A tryptophan on a loop of the target, a glycoside hydrolase family 13 N-terminal domain-containing protein from Bacteroidota, stands out at this site: five residues from two helices of the starting minibinder gather around it.

Target sequence: MKNTSEAVVYYDKSNNLNLSISLQNGSEFNHPTYVIWEEDMEGNFVRTIFITKSYASGIYGYRMNSDSSWTSERGESYQPAGLPYWTYKKGLIDGKYLIPNPQHPYVDAYTGATPKSDFIFKTKEENTKNSYRILLEVNQPWDWNKYWNNGKYTDSEAYKHSAQPSVIYSVTINNSDTTFYLNPIGHGDPKGESGKLFTDISTLTTAKNIFKELRIDILK

Starting binder, 67 residues: MENYNADELAKLVKKKLEEKYPDLPDEDLEEVLHMVMEAVYDIEDLTDEDLDEIIENIYKSFMRSIN

Predicted complex (target, then binder):
């Protein structure tokens, strides 16, 4: 196919950018929410690298008025089943809030609009001597399938929005290579009620094809 | 469509849904419309082709959920 857009390239504010994270859109990519973060080898949260802007702010756009017209006035969003694995790993915001919201947005990471094309993010990794992990969690709202269908948890508004639960990808970065690929390790809590990792992903379908490839390059 | 206000965009999406999926019940059409409107909120330089792709993908997903 010859009409692919060039990748959108983001840079954080750091000097000496030595880490490049590349996401190639898969066949099922349809404007997902996602977050990229670092853990040490013991699984402790280190930092968030990138998070999509709407989730970081707890704000989503177009709202329908009572007369069925639409406005660009910002809507508030509370989506605990969007990125639950990351949410619990990072811990509380300002000692109080687990999920980012308009009064307490997540500010400890680069945030950007979800690109409609392939994505490249360049940053500085301070830990150049030890192994570490890079993880990604992605949810595509309303990406239903036969198992994760609209009627599965009718009493959960969080599930109704998230549909197929988030997919978590991970890779260990070390000195053995300069290119690394993230692989799926599980899915998040479909209702967002815990930070558990569910390692059986056999019920996911289109959600496994949001990205075709998730690659890390170590830049000199 | 980069200068469409929200109401103009919603009318365009509704028109596309009606043209592409004429047998879709009105209640389902409104639900798909809401999903599309949320999905396109944060897209810069949205093209007609991008919108068509998003509409089709959300419609396919919705239809999977109700069969």
């Amino acid at each position: 196919m010859k009409n692919t857009s060039e990748a959108v390239v983001y840079y954080d504010k750091s000097n000496n950018l030595n880490l490049s994270i590349s996401l190639q859109n898969g066949s099922e990519f349809n404007h997902p929410t996602y977050v990229i973060w670092e853990e040490d080898m013991e699984g402790n949260f280190v930092r968030t690298i990138f998070i999509t802007k709407s989730y970081a702010s707890g704000i989503y756009g177009y709202r329908m008025n009572s007369d069925s017209s639409w406005t660009s006035e910002r809507g508030e969003s509370y989506q605990p089943a969007g990125l639950p694995y990351w949410t619990y790993k990072k811990g509380l915001i300002d000692g109080k809030y687990l999920i980012p919201n308009p009064q307490h947005p997540y500010v400890d990471a680069y945030t950007g609009a979800t690109p409609k094309s392939d994505f490249i993010f360049k940053t500085k990794e301070e830990n150049t001597k030890n192994s570490y992990r890079i993880l990604l969690e992605v949810n595509q709202p309303w990406d239903w399938n036969k198992y994760w269908n609209n009627g599965k948890y009718t009493d959960s508004e969080a599930y109704k929005h998230s549909a197929q639960p988030s997919v978590i990808y991970s890779v260990t970065i070390n000195n053995s290579d300069t290119t690394f690929y993230l692989n799926p390790i599980g899915h998040g809590d479909p209702k967002g009620e815990s930070g558990k990792l569910f390692t059986d992903i056999s019920t996911l379908t289109t959600a496994k094809n949001i990205f075709k490839e998730l690659r890390i390059d170590i830049l000199k | 469509m980069e200068n469409y206000n929200a109401d103009e965009l919603a009318k365009l999406v509704k028109k596309k849904l009606e043209e592409k999926y004429p047998d879709l019940p009105d209640e389902d059409l409104e639900e798909v419309l809401h999903m599309v409107m949320e999905a396109v909120y944060d897209i810069e330089d949205l093209t007609d082709e991008d919108l068509d792709e998003i509409i089709e993908n959300i419609y396919k997903s919705f239809m999977r959920s109700i069969n």

That tryptophan is W70, which joins target Y62 in meeting binder helices 1 and 2. The binder loop after helix 2 lies against target H31 and K116, and helix 3 runs along target W142, D143 and W144. All structures and effects described here are computed, coming from a structure prediction model's rating of the interface and not from measurement. Each trial starts from the parent, the best design so far.

## Trial 1: A6->L and E38->L

Binder A6 rests against target Y62, W70 and T71, while binder E38 touches target Y60 and W142 and hydrogen-bonds to H161. With leucine at both positions, the design is less likely to bind, by the model, and the parent stays. The binder can no longer be placed with confidence. Leucine cannot make the bond to H161, but either swap could be responsible.

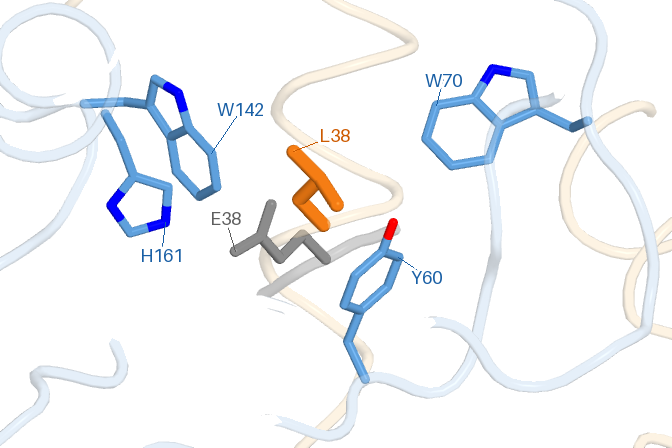
Binder E38->L beside target Y60, W70, W142 and H161, with the old side chain gray, the new one orange and target residues blue. In every panel, a dashed line is a polar contact in that particular model; a bond that most other predictions lack is treated as absent in the text.

## Trial 2: F62->E

Binder F62, in helix 3, only grazes target W144. Glutamate here is a predicted loss and is dropped. With no reliable model of the complex, the cause is uncertain, though the ring may support the binder's own fold in a way a charged group cannot.

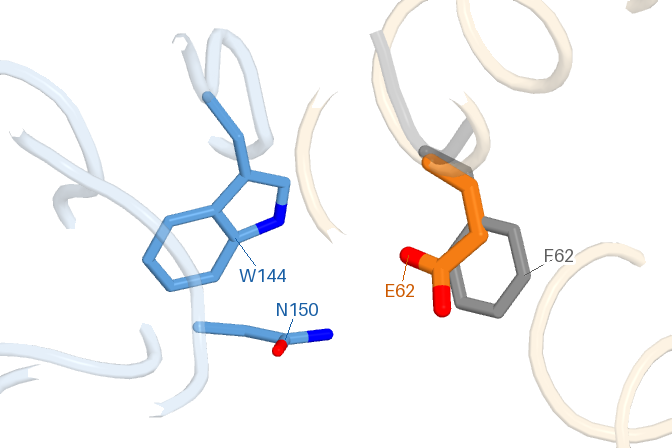
Binder F62->E with target W144 and N150.

## Trial 3: I43->V

This swap trims one carbon from binder I43, a loop residue lying against target H31 and K116. The prediction is essentially unchanged, so the parent is kept. Valine reaches both partners, which suggests that the extra carbon adds little.

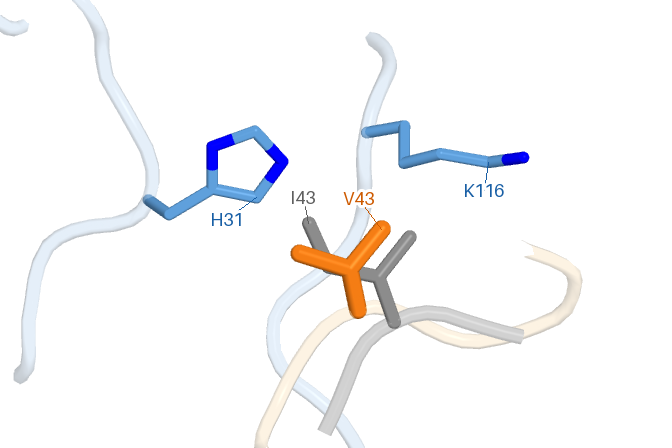
Binder I43->V with target H31 and K116.

## Trial 4: D42->M and S65->Y

Binder D42, at the end of helix 2, touches target A113, and binder S65, in helix 3, sits against target W144 and N150. The pair comes out behind in the prediction and is discarded. No dependable placement emerges. Both swaps put bulk where a small polar residue sits, so crowding at either position is plausible.

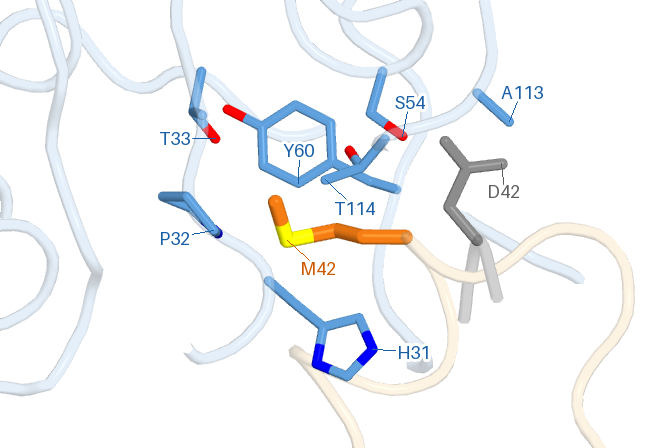
Binder D42->M among target residues including H31, S54, Y60 and A113.

## Trial 5: A6->Q and I58->N

Amides replace binder A6, which contacts target Y62, W70 and T71, and binder I58, which brushes target N30 from helix 3. The design comes out about level in the prediction, and neither swap is retained. Q6 lies against target Y62 and bonds to it through its own backbone, but W70 and T71 are no longer partners. N58 hydrogen-bonds to target N30. Elsewhere, contacts form with target H31 and one with N150 disappears, so gains and losses may cancel.

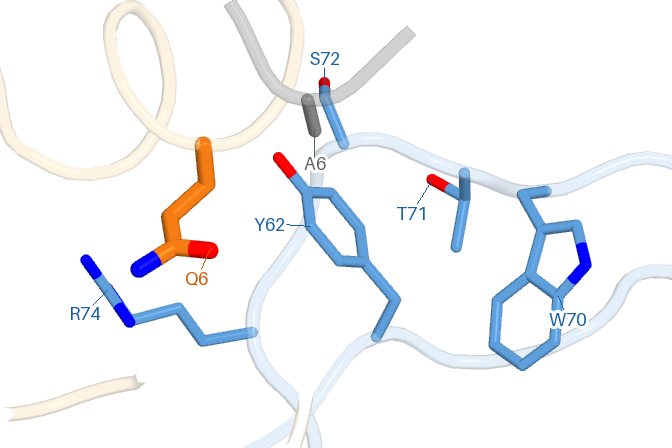
Binder A6->Q with target Y62, W70, T71, S72 and R74.

## Trial 6: E31->K and D45->N

Binder E31, in helix 2, scarcely reaches target N150, while loop residue D45 bonds through its backbone to target K116. By the model, the variant is about as likely to bind as the parent, which remains. K31 finds no lasting partner, and N45 keeps the bond. A main-chain interaction presumably has little need of the side chain's charge.

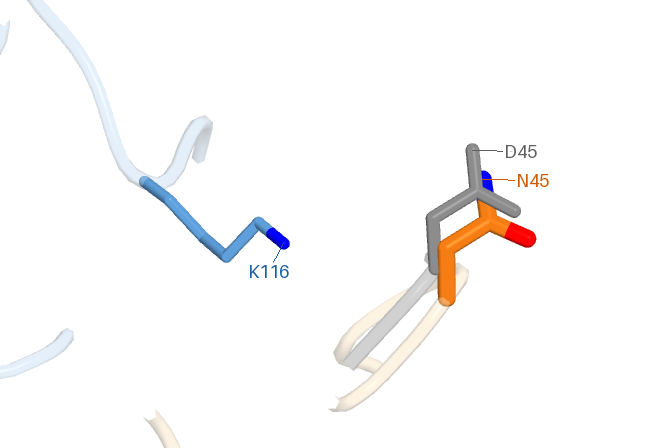
Binder D45->N with target K116.

## Trial 7: S61->P

From helix 3, binder S61 hydrogen-bonds to the backbone of target W142 and W144. Proline makes no clear predicted difference and is not adopted. Lacking a hydroxyl, it leans on target D143 instead. That packing may compensate, or the serine's bonds may matter less than they appear to.

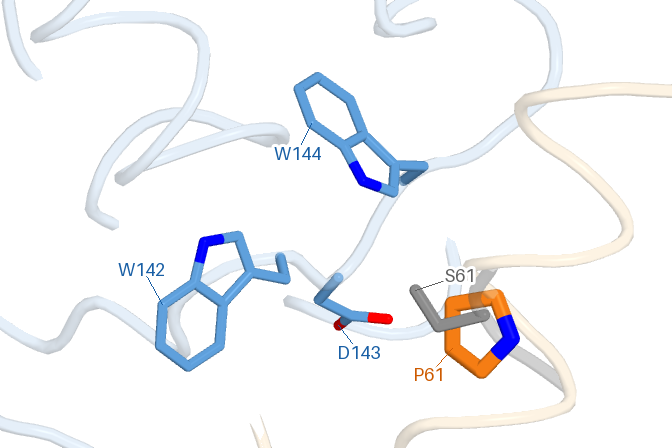
Binder S61->P with target W142, D143 and W144.

## Trial 8: E53->D

Binder E53, in helix 3, has no consistent contact with the target, and the swap shortens it while keeping its charge. The result is a large predicted gain, and this design becomes the parent.

The backbone of D53 now hydrogen-bonds to target N30. Binder A39, D42 and E44 pick up contacts with target H31, S54 and A113, respectively, while binder I43 leaves H31. Since the changes extend well beyond position 53, the shorter side chain probably helps the binder settle differently as a whole.

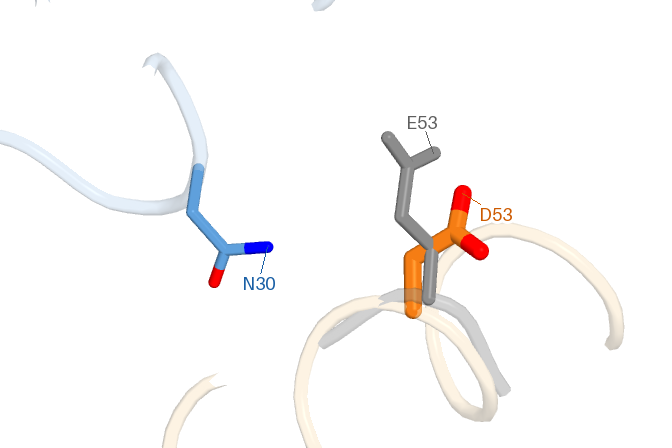
Binder E53->D with target N30.

## Trial 9: Y41->G

Binder Y41, in helix 2, lays its ring across target Y60, G61 and Y62. Removing the side chain makes the design less likely to bind, by the model, so tyrosine stays. The G41 backbone bonds to target R74, and binder V40 and D42 take over contacts with the vacated stretch. However, three contacts gained in trial 8 vanish, those with target H31, S54 and N30. Filling the gap may pull the binder out of its favorable seating.

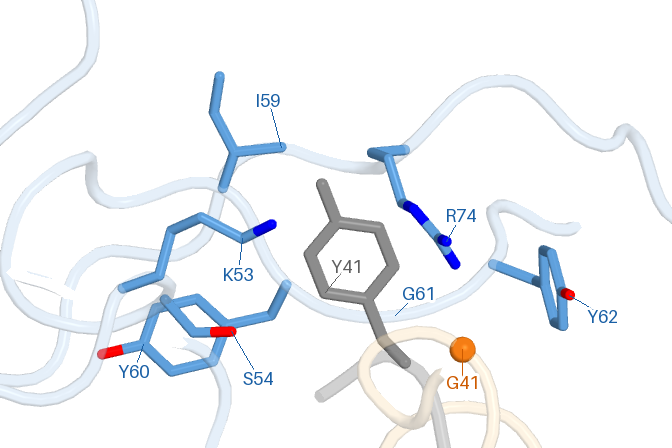
Binder Y41->G with target residues including Y60, G61, Y62 and R74.

## Trial 10: L46->V

Binder L46 sits in the loop before helix 3 and makes only glancing contact with target K116. Valine brings a large predicted loss and is rejected. The model finds no trustworthy arrangement of the complex, and so slight a contact does not explain why. Leucine may brace the loop from within, a job the shorter, beta-branched valine could do poorly.

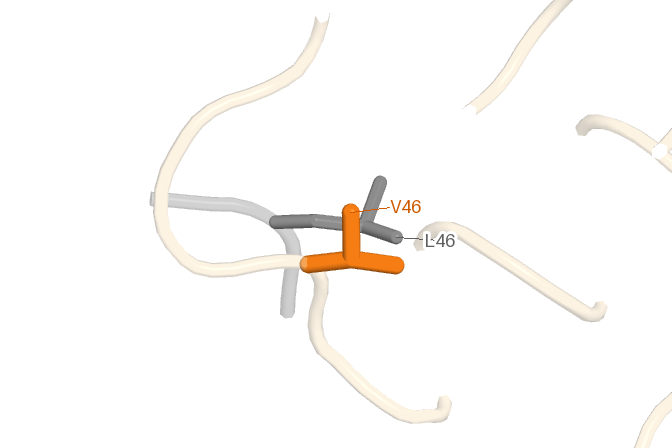
Binder L46->V, with no target residue near enough to draw.

## Trial 11: I54->V

Binder I54, in helix 3, is only marginally in touch with target N30. With valine, the design comes out far behind in the prediction, and the parent stands. V54 still skims N30, but binder D53 loses its bond there. Binder D42 leaves target S54, and binder I58 leaves target H31 as I43 returns to it. The missing carbon may alter the internal packing that positions helix 3.

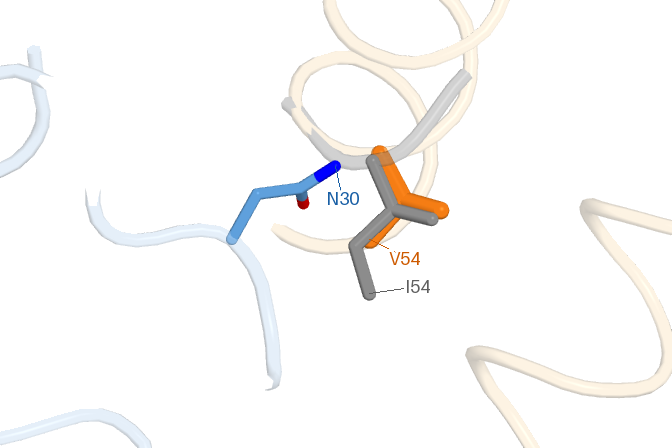
Binder I54->V with target N30.

## Trial 12: E38->D and N57->F

Binder E38 contacts target Y60 and W142 and bonds to H161, while binder N57, in helix 3, touches only target N30. Together the swaps make the design more likely to bind, by the model, and both join D53 in the new parent.

D38 gives up Y60 but hydrogen-bonds to both W142 and H161, still resting on the tryptophan. F57 spreads over target N30, H31, Q140 and D143. The shorter acid may meet the two ring nitrogens more neatly, and the phenyl ring covers more surface, but their contributions cannot be separated.

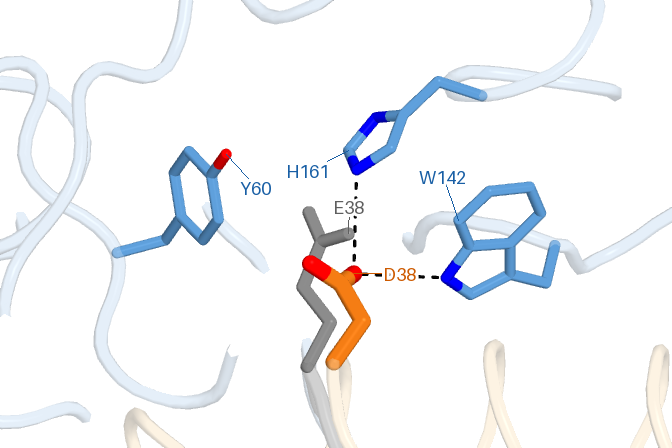
Binder E38->D with target Y60, W142 and H161.

## Trial 13: D38->S

Serine replaces binder D38, the hydrogen-bond partner of target W142 and H161. A predicted loss follows, and aspartate is kept. S38 still touches W142 but makes neither bond, and new contacts elsewhere do not make up the difference. A small neutral hydroxyl seems unable to bridge the two rings as a carboxylate does.

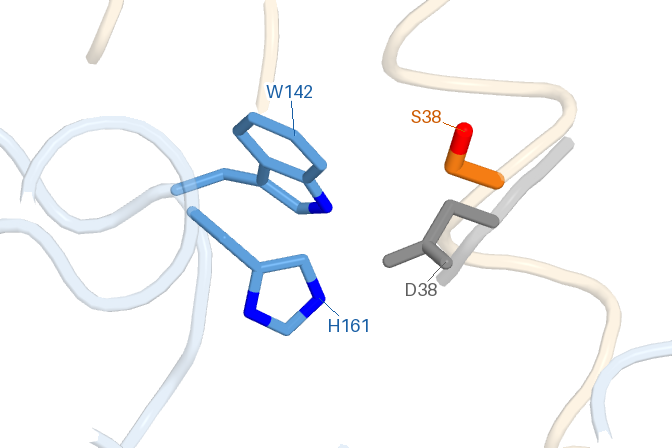
Binder D38->S with target W142 and H161.

## Trial 14: D7->L

Binder D7, in helix 1, lies against target S69 and W70 and hydrogen-bonds to the W70 backbone. The leucine variant comes out behind in the prediction and is set aside. L7 hardly reaches W70, and neighboring A6 loses contact with target W70 and S72. Despite the large ring nearby, this position appears to need a polar group that holds the target's main chain.

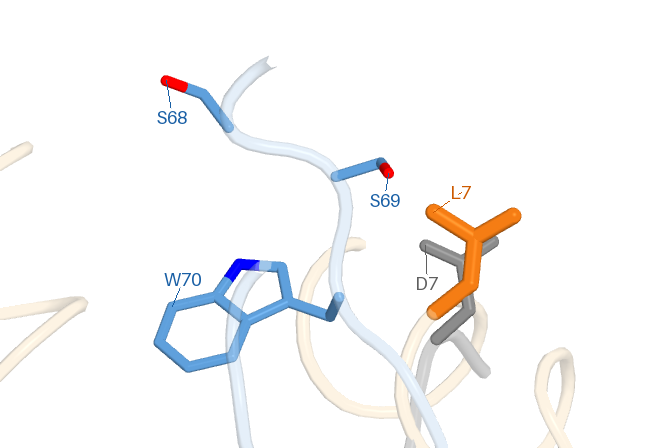
Binder D7->L with target S68, S69 and W70.

## Trial 15: Y41->G

In the parent carrying D38 and F57, binder Y41 covers target Y60, G61, Y62 and R74, and also hydrogen-bonds to R74. Glycine comes out ahead in the prediction and is carried forward.

As in trial 9, the G41 backbone bonds to R74. Here, binder M37 also forms a main-chain hydrogen bond with the backbone of target Y62, and binder D42 bonds to target H31 through both backbone and side chain, although binder A6 and A39 shed some contacts. Losing the ring may let helix 2 approach more closely. The two parents differ only at positions 38 and 57, so one or both of those swaps apparently turn this predicted loss into a gain.

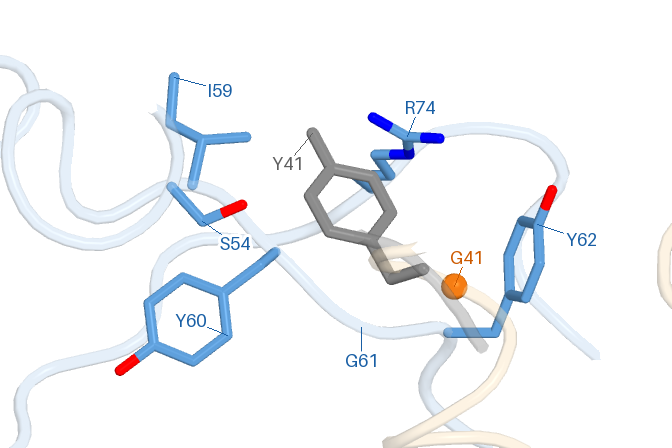
Binder Y41->G with target S54, I59, Y60, G61, Y62 and R74.

## What the target wants

The best design carries E38->D, Y41->G, E53->D and N57->F. By the model, it is far more likely to bind than the start, and its interface is predicted with confidence.

Final sequence: MENYNADELAKLVKKKLEEKYPDLPDEDLEEVLHMVMDAVGDIEDLTDEDLDDIIEFIYKSFMRSIN

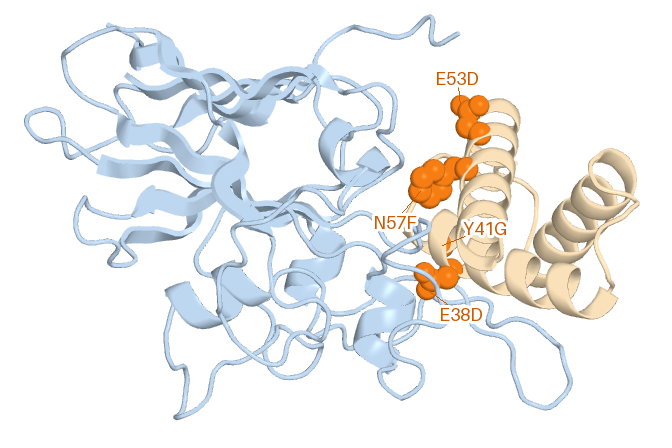
The final complex, with the target pale blue, the binder pale orange and side chains that differ from the start as orange spheres.

The predictions favor short acids at two binder positions: D7, bonding to the backbone of target W70, and D38, bridging target W142 and H161 and forming a salt bridge with R63. Nonpolar binder residues cover the target's rings, with A6, A10, L33 and M37 on W70, and M35 and I58 on W142. Binder D42 bonds to target H31 and S54, while D50 and the backbone of E44 and D45 hold target K116. In helix 3, aromatic F57, tested only alongside the change at 38, and polar S61, R64 and S65 follow the target from Q140 to N150.

Aspartate is strongly favored at binder position 53, probably indirectly, since its bond to target N30 is absent from the final interface. Glycine at 41 is favored only in the parent containing D38 and F57.

The predictions argue against leucine at binder position 7, serine at 38, and the paired swaps to leucine at 6 and 38 or to bulkier residues at 42 and 65. They also favor keeping binder L46, I54 and F62. These hydrophobic residues hardly meet the target, yet the swap tried at each brings a predicted loss, a large one at 46 and 54.